Q: What is the target, and where is the site?

A: It is a glutamine amidotransferase domain-containing protein, possibly just one domain of it. The site spans a helix, several strands and adjoining loops.

Q: Here is the target: MKVDTILVFDFGGQYCHLIARRVRENHVYSEIVPYDTTTEEIVRLKEKFNIKGIILSGGPLEVYAESSPKLDKKILDLGIPILGIS

And the starting nanobody: QVQLQESGGGLVQAGGSLRLSCTTSGFTDGDVVISWFRQAPGEEREFVGEIIAILGMTRYADSVKGRFTISRDNAKNTFYLQMNSLKTEDTAVYYCARLKNYVALTSDPSAYDPWGQGTQVTVSS

Modelled complex:
Amino acid sequence: MKVDTILVFDFGGQYCHLIARRVRENHVYSEIVPYDTTTEEIVRLKEKFNIKGIILSGGPLEVYAESSPKLDKKILDLGIPILGIS
Amino acid sequence: QVQLQESGGGLVQAGGSLRLSCTTSGFTDGDVVISWFRQAPGEEREFVGEIIAILGMTRYADSVKGRFTISRDNAKNTFYLQMNSLKTEDTAVYYCARLKNYVALTSDPSAYDPWGQGTQVTVSS
């Protein structure tokens, strides 16, 4: 069975490791990935892990803007919940 | 499709306690930011508190901090608002709502969808 996993995207903040630890304390695997991780890379990860959610960590407000150059917007089409924490 | 339904409202004397429930369906584990809001007659919806279930973290409005507690029961897909030391000022319709996907955490009601139908809480003196 694939393990339930939360991906933590690292936008340069200091909280990525705290967030990943909190996910692990709730008995869910977590992995910190580069902020520019592509949709193709996530699709490959879904072959090995049950990706339950994505947390965007340390981003300024423009990370959430429609025009942000830092996030591959095709990720929105995967149907995976995404939460931003600044 | 995510759906939310509040229950547990009623009439209670000041100083008393009441527990509200928010039953969810269509919910996934990674999609679990639930907030409670309240609305008194003639007023806008006011943020009460939030829970980020995957992180085990809660946050509360200053007006209820120390008196209200948000929790969840994963087995029943239910979130709770425990309200203690109730005041007449707590009289309102209480709503639970889910934070929209792909937004930052916020207390702004416009960032939430869907909403429950609401449950009335009336605190008498």

How should I read the results?

A: Every structure and binding outcome is a computer prediction, not a measurement. Numbering runs sequentially along each chain, without an antibody scheme.

Q: Would the nanobody substitutions G56R in CDR2 and Y102T in CDR3 disrupt binding?

A: Yes, predicted binding suffers. Neither the start nor this mutant can be placed reliably on the target, so contacts cannot explain why.

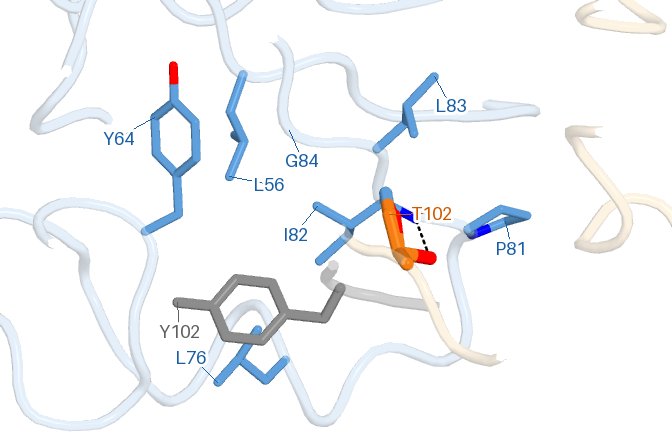
Y102T is shown near target Y64, P81 and I82, with the old side chain gray, the new one orange and target residues blue. Dashes in these pictures mark polar contacts in a single prediction; the discussion ignores those that don't recur across predictions.

Q: Does binding rise with Y102R and L105I, both in CDR3?

A: No, it is predicted to fall, again with no dependable structure to interpret.

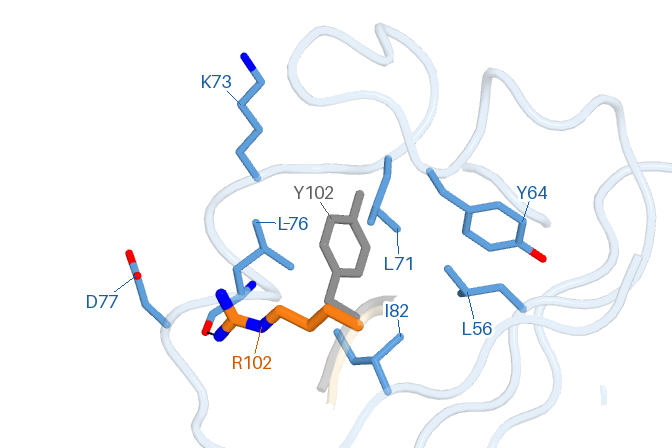
Y102R is shown with target Y64, K73 and D77.

Q: Would L55K in CDR2 and N101M in CDR3 help or hurt?

A: Hurt, by prediction. The nanobody's position remains uncertain.

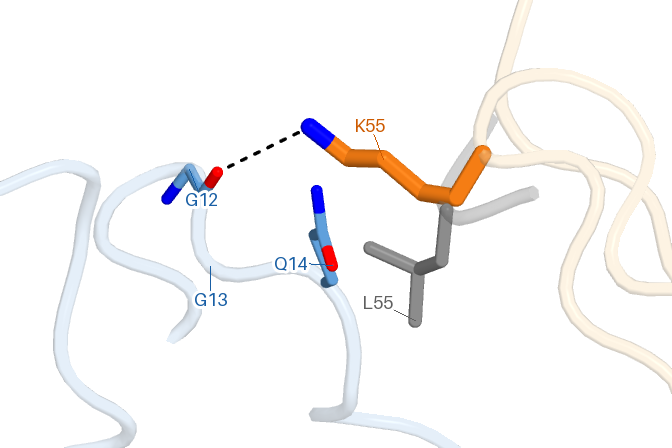
L55K is overlaid near target G12, G13 and Q14.

Q: Would G56D with Y102L disrupt binding?

A: Yes, modelled binding weakens, with no trustworthy contacts to say why. The start remains the best design so far.

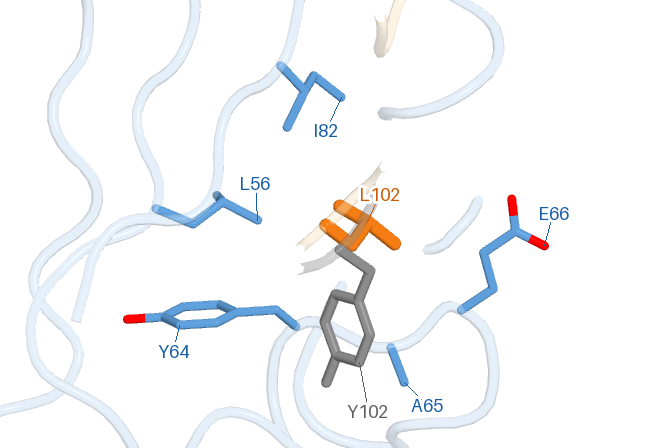
Y102L is overlaid near target Y64, E66 and I82.

Q: Does binding rise after G30I and D31S in CDR1?

A: Yes, predicted binding rises, and both substitutions carry forward. A credible interface appears: binder I30 nestles against target I6, V28 and K52, while S31 grazes target P81 and L83. Adding a hydrophobic side chain and removing a charge probably suits this largely nonpolar patch.

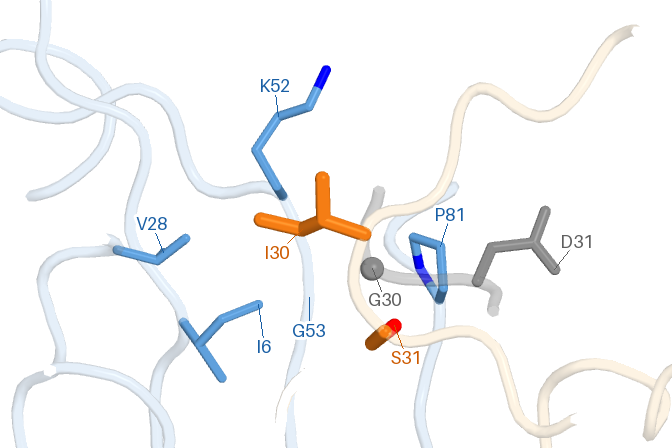
G30I and D31S are shown with target I6, V28, K52 and P81.

Q: Binder N101 rests on target P81, while Y102 lies along I80 to I82 and hydrogen-bonds to their backbone. Would N101I with Y102L help or hurt?

A: Hurt badly, in the prediction, leaving no reliable placement. Losing both polar side chains may unsettle CDR3.

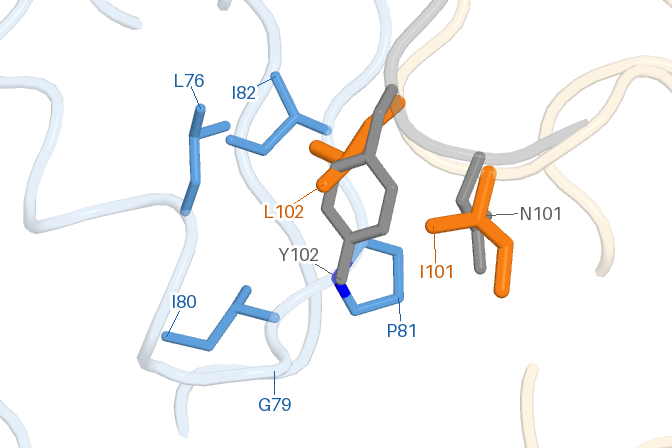
N101I and Y102L are overlaid near target I80, P81 and I82.

Q: Binder D29, in CDR1, touches target P81; L105 contacts target L83 and I85 and pairs with G84's backbone. Would D29M and L105M disrupt binding?

A: Yes, computed binding drops. M29 finds no lasting partner, and M105 keeps only L83. Hydrogen bonds form elsewhere, but binder V103 also loses its backbone bond to G84, suggesting that strand pairing matters.

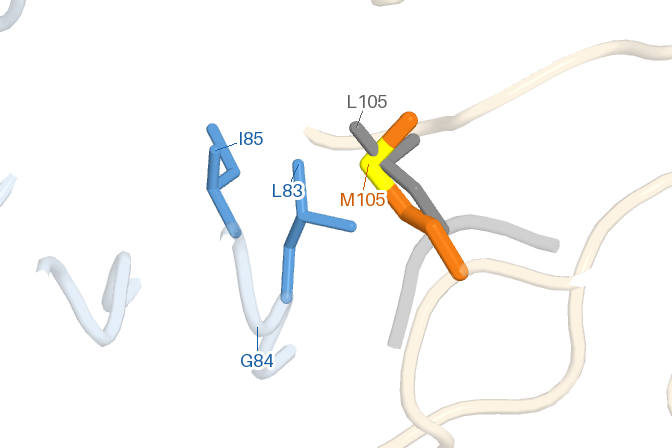
L105M is shown with target L83, G84 and I85.

Q: Binder I54, in CDR2, meets target V23, N26 and V28; N101 and A104 touch target P81 and G84 respectively. Does binding rise with I54F, N101F and A104N?

A: No, it is expected to fall. F54 reaches target I6, V23, I55 and L83, F101 keeps P81, and N104 makes only glancing contacts. Backbone bonds to target N26 and R22 disappear, perhaps because the ring displaces CDR2.

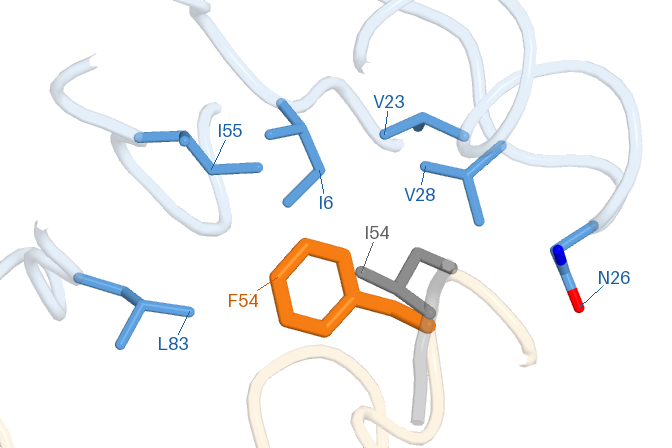
Binder I54F is shown with target I6, V23, I55 and L83.

Q: Binder V33 in CDR1 touches target L83, M57 in CDR2 brushes target R22, and Y102 bonds to target I80. Would V33Y, M57Q and Y102F help or hurt?

A: Hurt greatly, by prediction, with no convincing complex left. Crowding at binder position 33 or the missing hydroxyl at 102 could contribute.

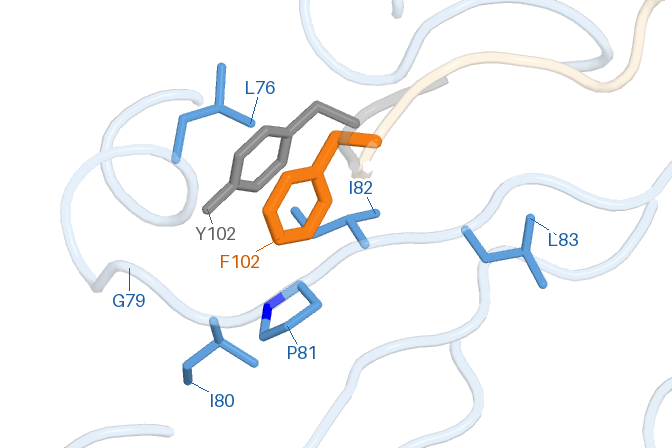
Y102F is overlaid near target I80, P81 and I82.

Q: Binder L55 leans on the target helix at I19 and R22, and Y102 still lines target I80 to I82. Would L55D and Y102W disrupt binding?

A: Yes, predicted binding drops sharply and the placement becomes uncertain. Putting a charge against I19 may be costly, though the tryptophan could share responsibility.

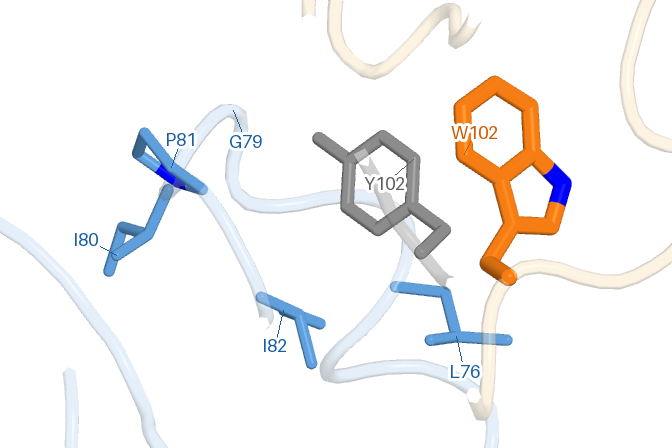
Y102W is shown with target I80, P81 and I82.

Q: Binder S31 only skims target P81 and L83. Does binding rise with S31L plus Y102G, which removes that tyrosine side chain?

A: Yes, modelled binding rises, making this the best design so far. L31 fits against target G53, I55, P81, I82 and L83, while G102 retains the backbone bond to I82. Leucine probably fills hydrophobic space that serine leaves empty, although the substitutions are not separated.

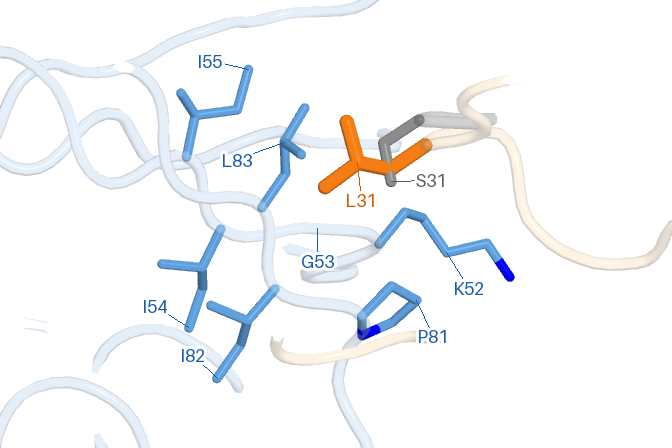
S31L is shown with target G53, I55, P81 and L83.

Q: Binder D29 touches target P81, and L55 now covers target I19, R22 and V23. Would D29F and L55V help or hurt?

A: Hurt, according to the prediction. F29 has no stable contact, V55 misses V23, and binder V103 loses its bond to target G84. Valine may be too short here.

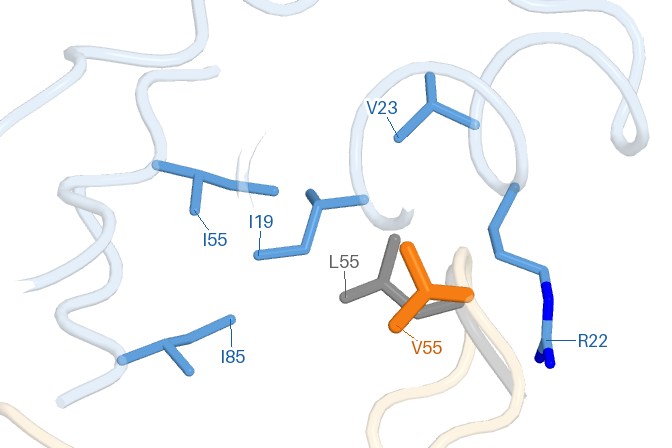
Binder L55V is shown with target I19, R22 and V23.

Q: Binder N101 hydrogen-bonds to target I82, V103 and L105 pair with target G84, and L105 also covers L83 and I85. Would N101M, V103I and L105S disrupt binding?

A: Yes, weaker binding is predicted. M101 rests on target P81, I103 merely brushes the strand, and S105 keeps only its backbone bond. Lost hydrogen bonding and hydrophobic cover probably both contribute.

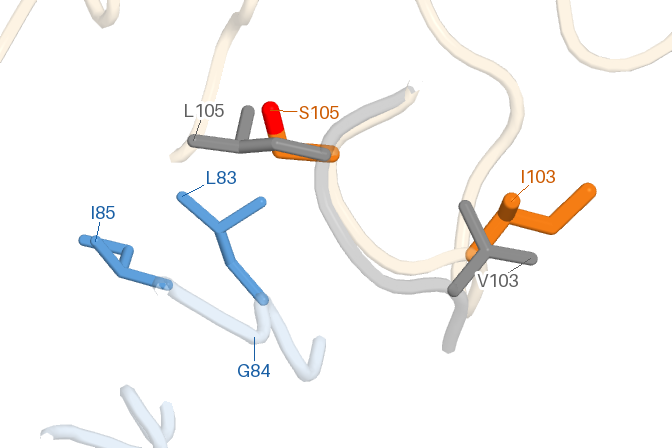
V103I and L105S are shown with target L83, G84 and I85.

Q: From those same contacts, does binding rise with N101T and L105P?

A: No, computed binding falls. T101 preserves the bond to target I82 and P105 touches L83, but pairing with G84 disappears. Proline lacks a backbone amide hydrogen and restricts the chain, which likely disturbs that pairing.

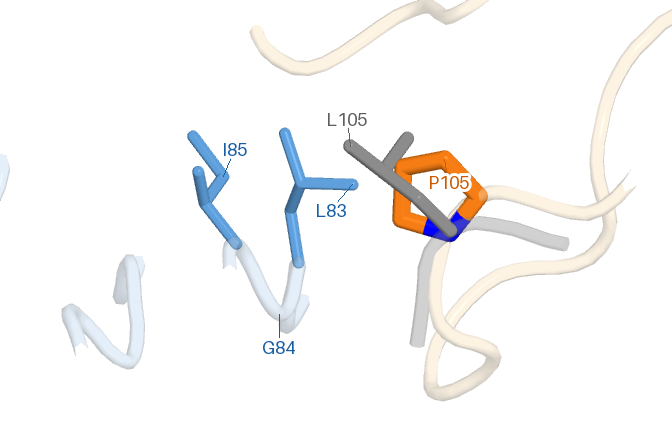
L105P is shown with target L83, G84 and I85.

Q: Binder I30 sits against target I6, V28 and K52, and L31 between the target strands. Would I30Y and L31W help or hurt?

A: Hurt substantially, the prediction says. Y30 hydrogen-bonds to target D4 but leaves I6 and K52. W31 contacts the strands broadly, yet binder I52 and I54 lose packing against target I85 and N26. The rings may be too bulky for CDR2 to seat properly.

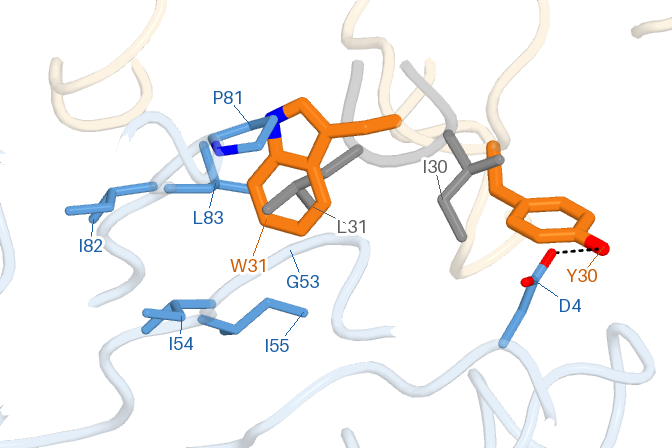
I30Y and L31W are shown with target D4, I55 and L83.

Q: Binder I52 contacts target L83 and I85, L55 meets the helix, and L99 in CDR3 grazes target L83. Would I52V, L55Y and L99D disrupt binding?

A: Yes, severely in the model, and no dependable arrangement remains. Crowding at the helix or a charge near L83 might be responsible.

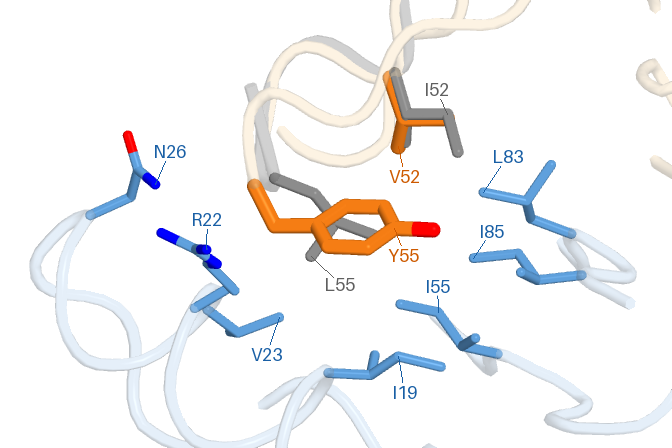
Binder I52V and L55Y are shown with target I19, R22 and I85.

Q: Binder V33, L99 and L105 all border target L83. Does binding rise with V33I, L99S and L105Q?

A: No, it is predicted to decline. I33 hardly reaches L83, S99 has no steady partner, and Q105 hydrogen-bonds to target S86. Backbone bonds to target I82 and G84 are lost, so polar replacements may loosen CDR3.

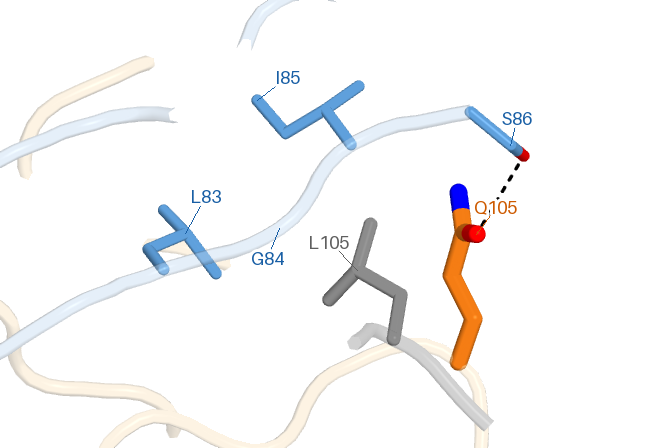
L105Q is shown with target L83, I85 and S86.

Q: With binder V33 on target L83 and L55 on the helix, would V33I and L55W help or hurt?

A: Hurt considerably, by prediction, with no reliable fit. Tryptophan may be too large beside the helix, though its effect is not isolated.

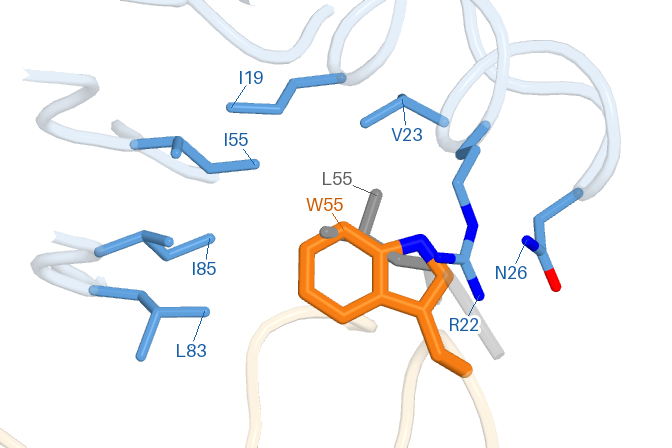
Binder L55W is shown with target I19, R22 and V23.

Q: Binder G56 grazes target R22, G102 pairs with target I82, and L105 spans target L83 to I85. Would G56D, G102L and L105I disrupt binding?

A: No, predicted binding improves, and all three are kept. D56 hydrogen-bonds to target N26, L102 and I105 press against target L83, and L102 pairs with G84. Binder V103 gains a backbone bond to target I82. This rearranged pairing plausibly outweighs some lost CDR1 packing. D56 and L102 also appear together in an earlier, poorer mutant, so context seems to matter.

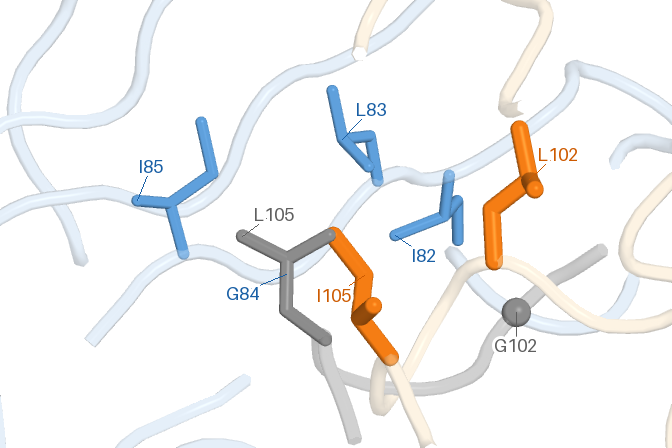
G102L and L105I are shown with target I82, L83, G84 and I85.

Q: Which design ranks best overall?

A: That last mutant, carrying G30I, D31L, G56D, Y102L and L105I. It has a confidently modelled interface and far better predicted binding than the start: QVQLQESGGGLVQAGGSLRLSCTTSGFTDILVVISWFRQAPGEEREFVGEIIAILDMTRYADSVKGRFTISRDNAKNTFYLQMNSLKTEDTAVYYCARLKNLVAITSDPSAYDPWGQGTQVTVSS

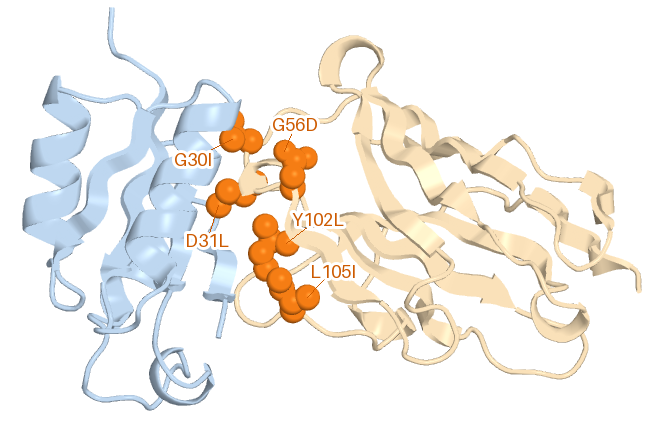
The whole complex shows the target in pale blue and the binder in pale orange, with side chains changed from the start as orange spheres.

Q: What does this target want from a binder?

A: The predictions favor medium-sized aliphatic side chains on its nonpolar face. Binder I30 and L31 cover the patch around target I6, V28 and I55. Binder I54 and L55 meet the helix, I52 covers target I85, and L102 and I105 cover target L83.

They also favor polar partners for target N26, supplied by binder D56 and framework R72, and a CDR3 backbone that pairs with target I82 and G84 through positions 102 and 103.

They disfavor mutants with aromatic rings at binder positions 30, 31, 54 or 55, a charge at 55, or proline or polar residues at 105. Since the substitutions always come in groups, each positional preference remains an inference.